# Editing a minibinder against a Halomonas diamine N-acetyltransferase

A tryptophan sits at one end of a helical patch on the target, a diamine N-acetyltransferase from Halomonas. We follow a 76-residue minibinder as it is edited against this patch and the strands and loops nearby. Every structure and outcome here is computed rather than measured.

Target sequence: MKISLEPITKHNWDQVARLKVSDEQRQFVADNAYSIAESLFSEHSVARAICVGGEPVGFIMYESLAYAGKPREFNIYRLMVGRDFQHCGIGRKGMRLTLDALLEQEGARRITVCYVPGNDVASDFYKSLGFREVGVSNAEMVAEIVAETTTDASSSDLHC

Starting binder: MRSALEKFVQRALENGSMSGEEARDAFSYLLERIFNNPNDEEALRLLQRLLRYYARNYDYFRRRFRRYFRARIFII

Predicted structure:
Amino acid sequence: MKISLEPITKHNWDQVARLKVSDEQRQFVADNAYSIAESLFSEHSVARAICVGGEPVGFIMYESLAYAGKPREFNIYRLMVGRDFQHCGIGRKGMRLTLDALLEQEGARRITVCYVPGNDVASDFYKSLGFREVGVSNAEMVAEIVAETTTDASSSDLHC
Amino acid sequence: MRSALEKFVQRALENGSMSGEEARDAFSYLLERIFNNPNDEEALRLLQRLLRYYARNYDYFRRRFRRYFRARIFII
């Protein structure tokens, strides 16, 4: 199964916007049309289609916190997989691709997600991707991945 | 000539109400115009006004988007 992240274009936006979740899930899911529209006016947000074999089946959106003086920090705040494609590992693989791009290509040092405190399913999922819970903010659990930094060998015992 | 949907969006913004289904239709219509012509200034202006309306009136919707990313997709 070949998973890719694709920009939202004139050729795929309608298919992405039409992706649906079950009625029960609608309380947890942004309408993708709203998210796509929001991305057109935000210089700090990035929206991507999650594709299988080039076909859009999911959506992910994240923001850079550079506008807040934190250019190496990112927040992934929208992720969905269409109802007909759930339970196939697509969300996990889409997240992995996003994390790799942020850490390896965008220079991210900190990537965050937020979820309802006590949601063990979300907690277990994010922990399996390398996130660590760091506390509650605005009634949401915050979890983070912090990129490894090279230890500055000259910091405390420098003799150069 | 403006479409019926374009006139509807204008009136709803002036009156301050719009149903959820009408909102999805308005977003889709305006997105179609903008993706077909990125310099469609009227569509961009209307879309920005529509976004401000929903940001003000649908804060739980934005919060539920965050909950969605936390709650559902990751069941394999």
């Amino acid at each position: 199964m070949k998973i890719s992240l694709e920009p939202i274009t004139k050729h795929n936006w309608d298919q992405v916007a039409r992706l649906k979740v079950s009625d029960e899930q609608r309380q947890f899911v942004a309408d993708n049309a709203y998210s796509i529209a929001e991305s057109l006016f935000s210089e700090h947000s990035v929206a991507r289609a999650i594709c299988v074999g080039g076909e859009p089946v999911g959506f992910i959106m994240y923001e850079s916190l550079a506008y807040a003086g934190k250019p190496r920090e990112f927040n992934i705040y929208r992720l969905m997989v269409g109802r007909d494609f759930q339970h196939c590992g697509i969300g996990r693989k889409g997240m992995r691709l996003t994390l790799d791009a942020l850490l390896e290509q965008e220079g991210a040092r900190r990537i965050t997600v937020c979820y309802v405190p006590g949601n063990d399913v979300a907690s277990d999922f994010y922990k399996s991707l390398g996130f660590r819970e760091v506390g509650v903010s605005n009634a949401e659990m915050v979890a983070e991945i912090v990129a490894e930094t090279t230890t500055d060998a000259s910091s405390s015992d420098l003799h150069c | 000539m403006r479409s019926a949907l374009e006139k509807f969006v204008q009136r709803a913004l002036e009156n301050g109400s719009m149903s959820g289904e009408e909102a999805r239709d308005a977003f889709s219509y305006l997105l179609e115009r903008i993706f077909n012509n990125p310099n469609d200034e009227e569509a961009l202006r209307l879309l920005q006004r529509l976004l401000r309306y929903y940001a003000r009136n649908y804060d739980y919707f934005r919060r539920r988007f965050r909950r969605y990313f936390r709650a559902r997709i990751f069941i394999i």

The tryptophan is the target's W13. The binder's second and third helices lie across it and the target's A33, Y34, I36, A37 and F41, while a long binder tail reaches further along the surface. Edits always name binder residues. Each mutant is built on and compared with the current lead, the best design so far.

## R64E + I76Q

In the tail, R64 rests against target Q27, and I76 grazes target H87 and G89. With R64E + I76Q in place, predicted binding falls. No reliable pose emerges, so the cause is unclear and both edits are dropped.

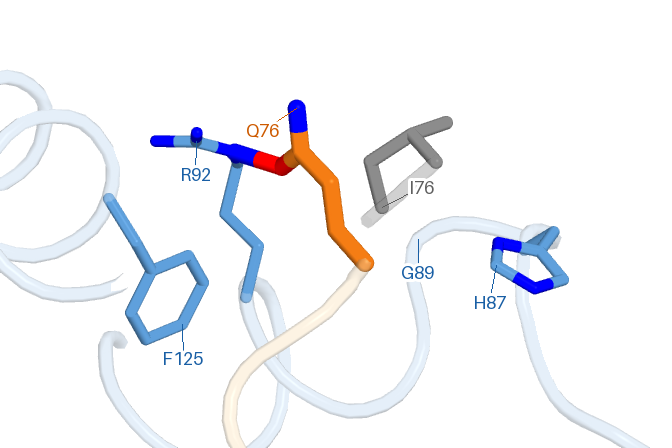
I76Q near target H87, G89, R92 and F125, with the old side chain gray, the new one orange and target residues blue. Only one of the repeated predictions is pictured each time, with dashes for its possible hydrogen bonds; the description keeps to bonds found in a majority of the models.

## F69R

The tail's F69 lies against target L79. For the F69R mutant, predicted affinity stays about level. The pose shifts, the arginine finds no stable partner, and binder R67 and R70 leave target V116. These tail contacts seem dispensable, and the current lead stands.

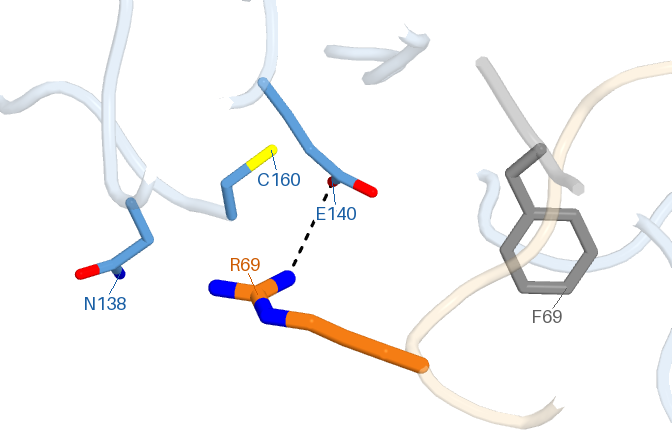
F69R near target N138, E140 and C160, with the old binder laid onto the new pose.

## E21D + L51V + F69R

E21, in helix 2, has no lasting target contact. L51, in helix 3, touches target Y34, A37, E38 and F41, and F69 touches target L79. This mutant looks, in the model, like a better binder and becomes the current lead.

The pose moves, and the smaller V51 keeps target A37, E38 and F41. D21 and R69 have no steady partners, while binder I75 replaces F74 against target F125. Since F69R alone was neutral, the gain probably needs at least one of the other edits.

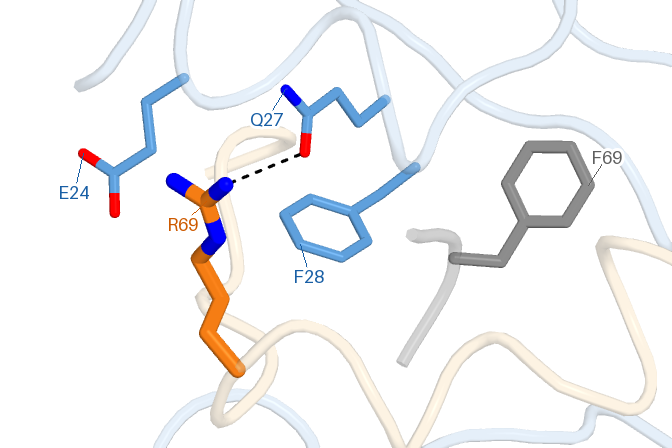
F69R near target E24, Q27 and F28, with the old binder laid onto the new pose.

## F35Q

F35, in helix 2, nestles among target T9, K10, W13 and I36. Predicted engagement of the target by the F35Q mutant wanes sharply, leaving no trustworthy pose. A polar amide probably cannot replace the broad nonpolar ring beside the tryptophan. F35 stays.

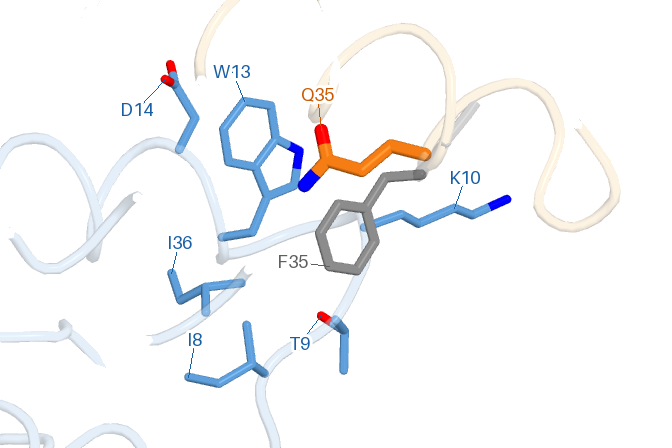
F35Q near target T9, K10, W13 and I36, with the mutant laid onto the earlier pose.

## A55G

A55, in helix 3, only brushes target Y34. With A55G in place, computed binding holds about level. Glycine brushes the same ring, suggesting that the methyl group adds little. The edit is not kept.

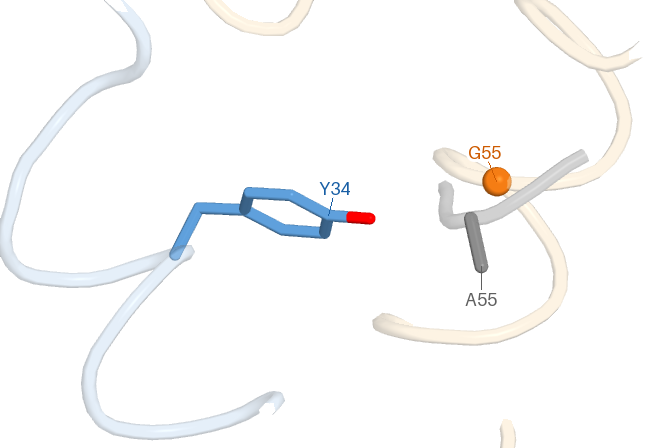
A55G beside target Y34.

## F35A + Y54F + R69L

F35 sits against target W13 and its neighbours, Y54 in helix 3 meets target Y34, and R69 has no regular partner. For this mutant, predicted affinity falls steeply and the pose becomes uncertain. Given F35Q, losing the ring is the likeliest cause, though the other edits may contribute. None is retained.

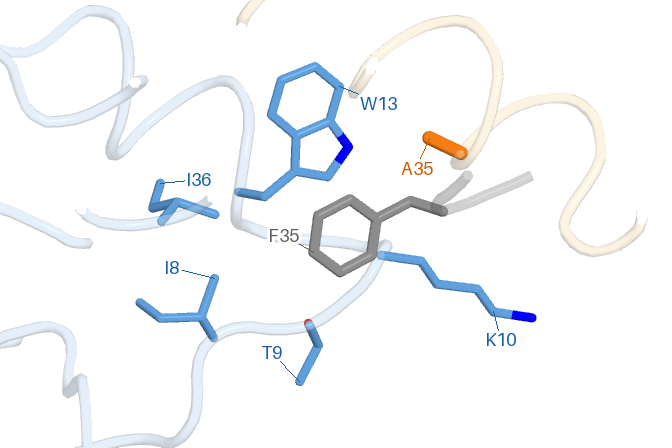
F35A among target I8, T9, K10, W13 and I36.

## V51W

V51 fits against target A37, E38 and F41. The V51W mutant is predicted to be a worse binder and is discarded. Tryptophan also reaches target Y34, but the pose shifts and binder L44 loses target F41. Its bulk probably disturbs the fit between helices, which a new salt bridge from binder R72 to target E140 does not offset.

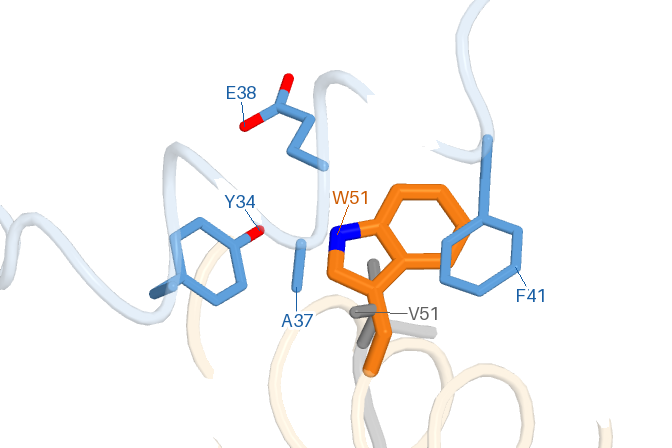
V51W against target Y34, A37, E38 and F41.

## F27A + Y58E + R62K

F27, in helix 2, covers target A33, Y34 and A37. Y58, in helix 3, skims target A30, and the tail's R62 has no steady contact. Modelled engagement drops heavily, with no dependable pose, so the current lead stays. Removing the ring over the small target alanines plausibly leaves a gap, but this mutant does not isolate that effect.

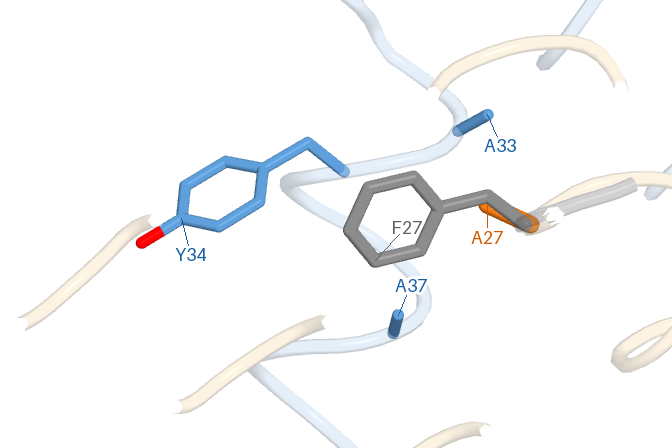
F27A facing target A33, Y34 and A37.

## Y60P

Y60, in the loop after helix 3, makes no consistent target contact. With Y60P in place, predicted binding rises, and this mutant becomes the current lead.

Proline has no steady contact either, but the pose shifts. Binder D59 now hydrogen-bonds to target Y34 and forms a salt bridge with target R78, while binder R24 moves away from the like-charged target K20. Proline restricts the backbone, so it may help by positioning its neighbour.

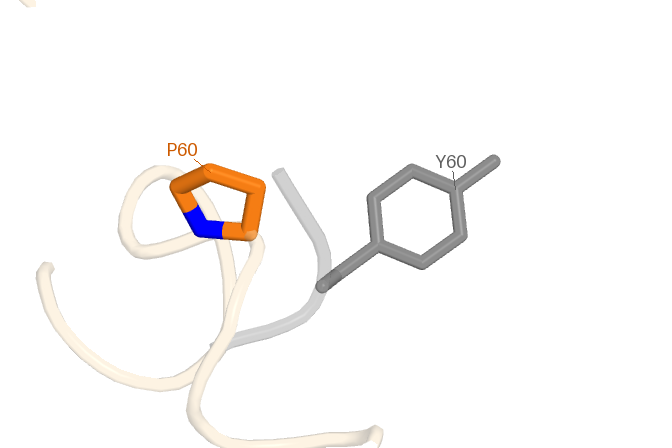
Y60P, with no target residue close enough to be drawn.

## F35H + D59N

F35 lies by target W13, and D59 engages target Y34 and R78. For the F35H + D59N mutant, predicted affinity falls a long way. Histidine keeps target K10 and W13 but loses T9 and I36, and the uncharged N59 loses its partners. A smaller, more polar ring and a missing salt bridge could both matter, so neither edit takes sole blame. Both are dropped.

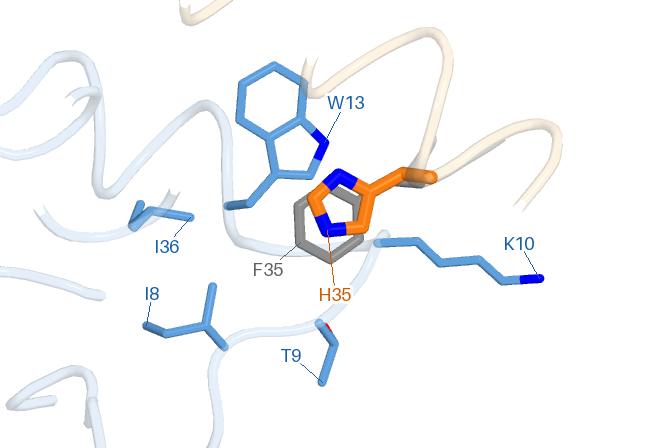
F35H near target T9, K10, W13 and I36.

## R69H

In the current lead's pose, R69 forms salt bridges with target E38 and E63 and hydrogen-bonds to target Y77, close to the positive target R78. The R69H mutant is predicted to bind neither better nor worse and is not adopted. Histidine only leans on Y77. Perhaps relief from repulsion balances the lost bridges, or they were worth little.

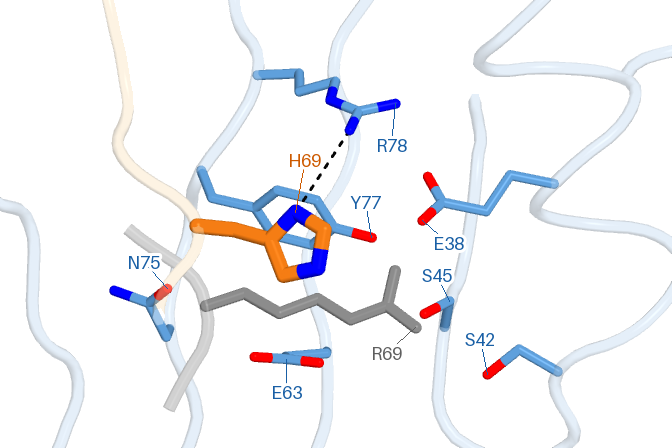
R69H near target E38, E63, Y77 and R78.

## R69M + F74M

R69 has those same partners, and the tail's F74 touches target F28. Predicted engagement persists essentially unchanged. The pose shifts and neither methionine settles on the target, again suggesting that these tail side chains carry little weight. The current lead remains.

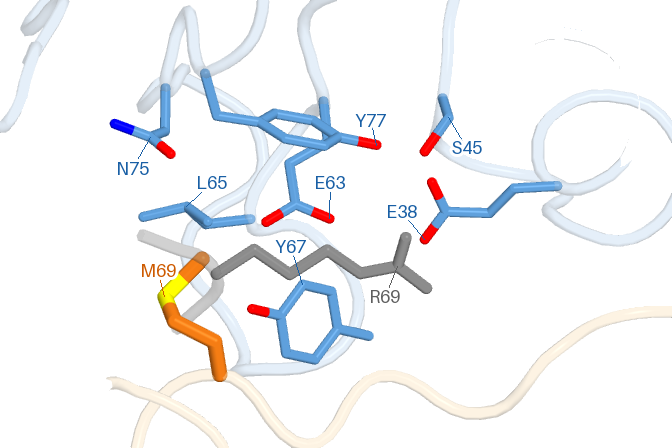
R69M near target E38, E63 and Y77.

## F74A + I76Q

F74 meets target F28, and I76 shares a backbone hydrogen bond with target H87. With both edits in place, computed binding stays about level. A74 touches target V21 and Q25, and its backbone hydrogen-bonds to target Q86, while Q76 only grazes H87. The tail appears to trade one arrangement for a comparable one, and neither edit is kept.

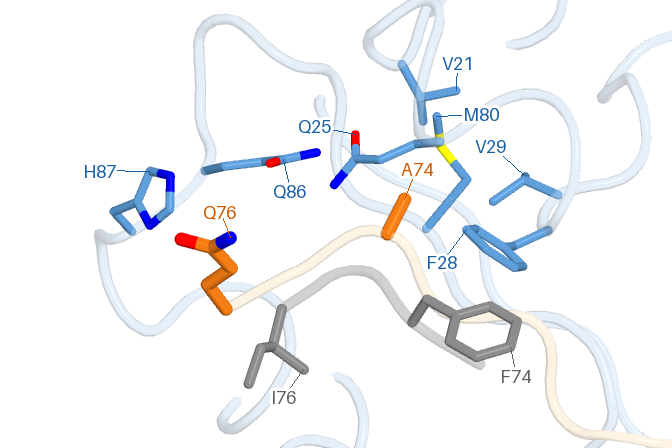
F74A + I76Q near target V21, Q25, F28, Q86 and H87.

## R72M

The tail's R72 rests on target F28 and forms a salt bridge with target E140. For the R72M mutant, predicted affinity is about the same. Methionine lightly touches the surface around target F28 and L79, and binder F61 gains contact with F28. This packing may compensate for the lost bridge, but the current lead stands.

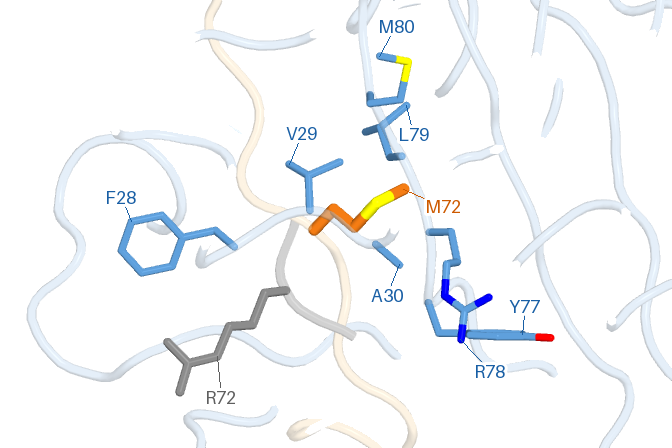
R72M near target F28, V29, Y77, R78 and L79.

## G20R + F61M

Neither G20, in helix 2, nor F61, in the tail, has a steady target contact. The G20R + F61M mutant looks like a better binder in the prediction and becomes the current lead.

R20 hydrogen-bonds to the backbone of target R26 and V29 and takes over a salt bridge to target D31 from binder R24, despite the positive R26 nearby. Binder Y54 also gains hydrogen bonding to target D31, whereas M61 just skims target E140. The polar network is an appealing explanation, although neither edit is tested alone.

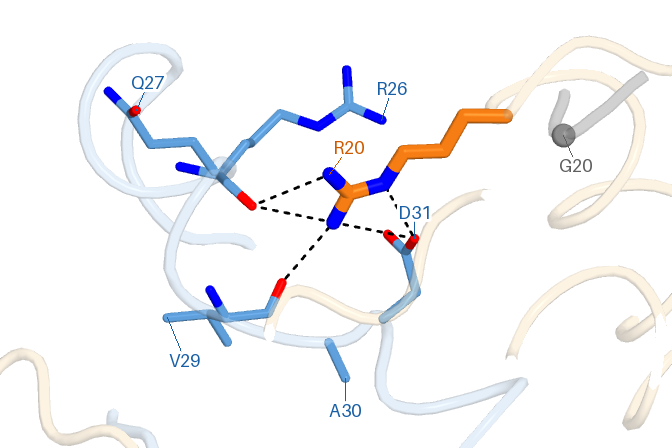
G20R beside target R26, V29 and D31.

## A71S + R72Q + F74A

A71 touches target Y77 and pairs its backbone with target C114. R72 meets target F28, and F74 lies on target Q25, F28 and V29. Modelled engagement remains about the same. S71 keeps the pairing, while Q72 and A74 add backbone hydrogen bonds along the target strand from Y77 to V81. The contacts do not explain why this brings no gain, and the edits are set aside.

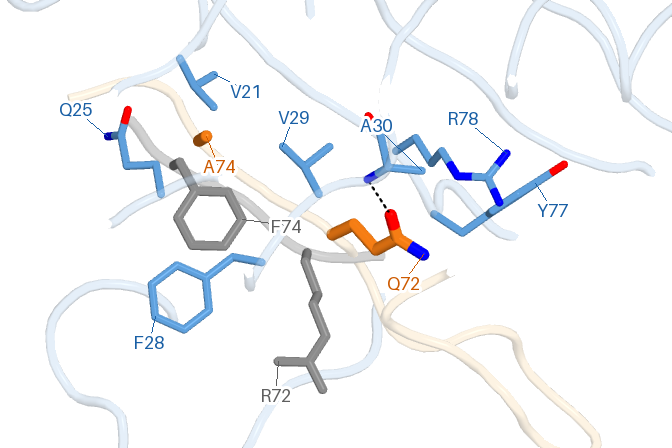
R72Q + F74A near target Q25, F28, V29, Y77 and R78.

## L31P + Y54L + D59N

Binder L31, in helix 2, sits among target W13, A33, I36 and A37. Y54 hydrogen-bonds to target D31, and D59 engages target Y34 and R78. With these edits in place, predicted binding falls drastically and no credible pose remains. Proline may distort the helix, and the other edits remove a hydroxyl and a charge, but their shares cannot be separated. All are dropped.

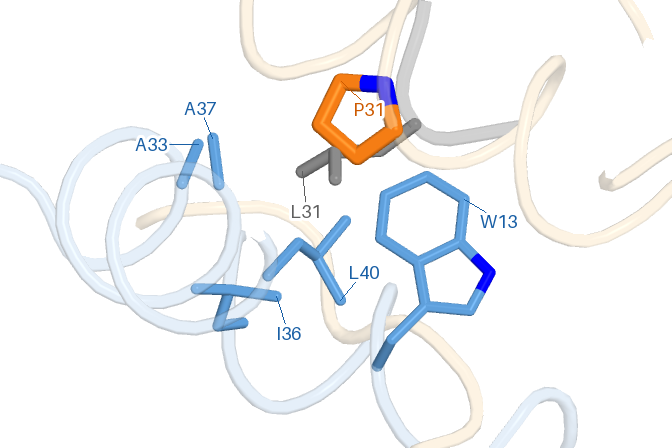
L31P near target W13, A33, I36 and A37, with the mutant laid onto the earlier pose.

## Q48K

Q48, in helix 3, leans on target F41. For the Q48K mutant, predicted affinity holds about level. Lysine touches the same ring, probably through the hydrocarbon stretch that both side chains have. Q48 stays.

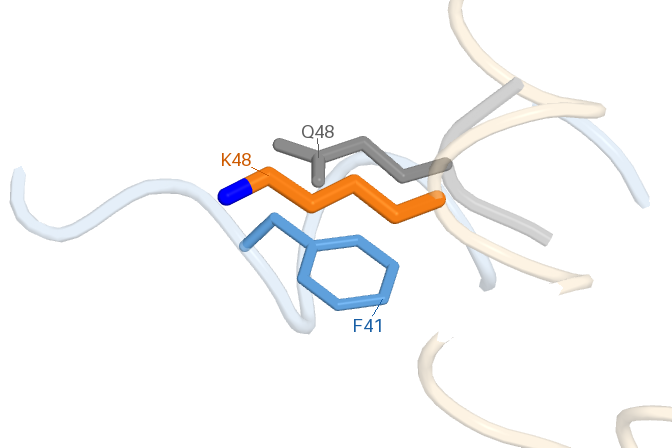
Q48K beside target F41.

## What this target wants from a binder

The best design carries G20R + E21D + L51V + Y60P + F61M + F69R. It is predicted to bind far better than the starting binder, with a confidently modelled interface.

Final binder: MRSALEKFVQRALENGSMSRDEARDAFSYLLERIFNNPNDEEALRLLQRLVRYYARNYDPMRRRFRRYRRARIFII

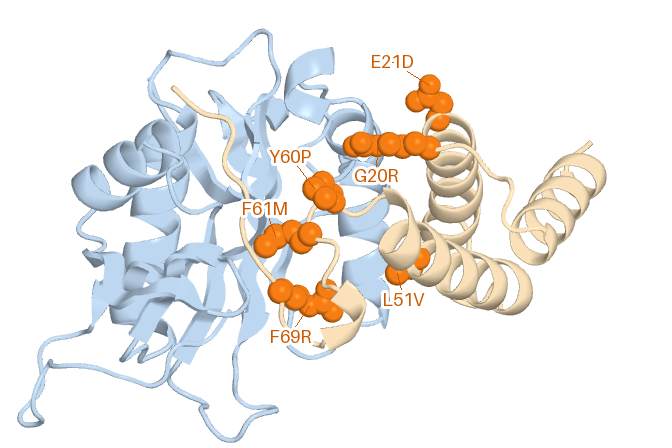
The final complex, with the target pale blue, the binder pale orange and side chains that differ from the start as orange spheres.

The predictions favor a nonpolar helical core. Binder F35 belongs beside target W13, with F27 and L31 over target A33 and A37, and L44, L47 and a compact V51 along target F41. The evidence is firmest at binder positions 35 and 51, where single edits are tested.

Around that core, they favor matched polar groups: binder R20 and Y54 at target D31, and binder D59 at target Y34 and R78, apparently positioned by P60. The support for R20, Y54 and D59 comes from modelled contacts and combined edits.

They disfavor small or polar replacements for F35, tryptophan at 51, and combinations that strip the ring from 27, put proline at 31 or neutralize 59. Binder positions 48 and 55 and the tail edits tried from 69 to 74 are forgiving, and extra tail contacts do not by themselves promise stronger predicted binding.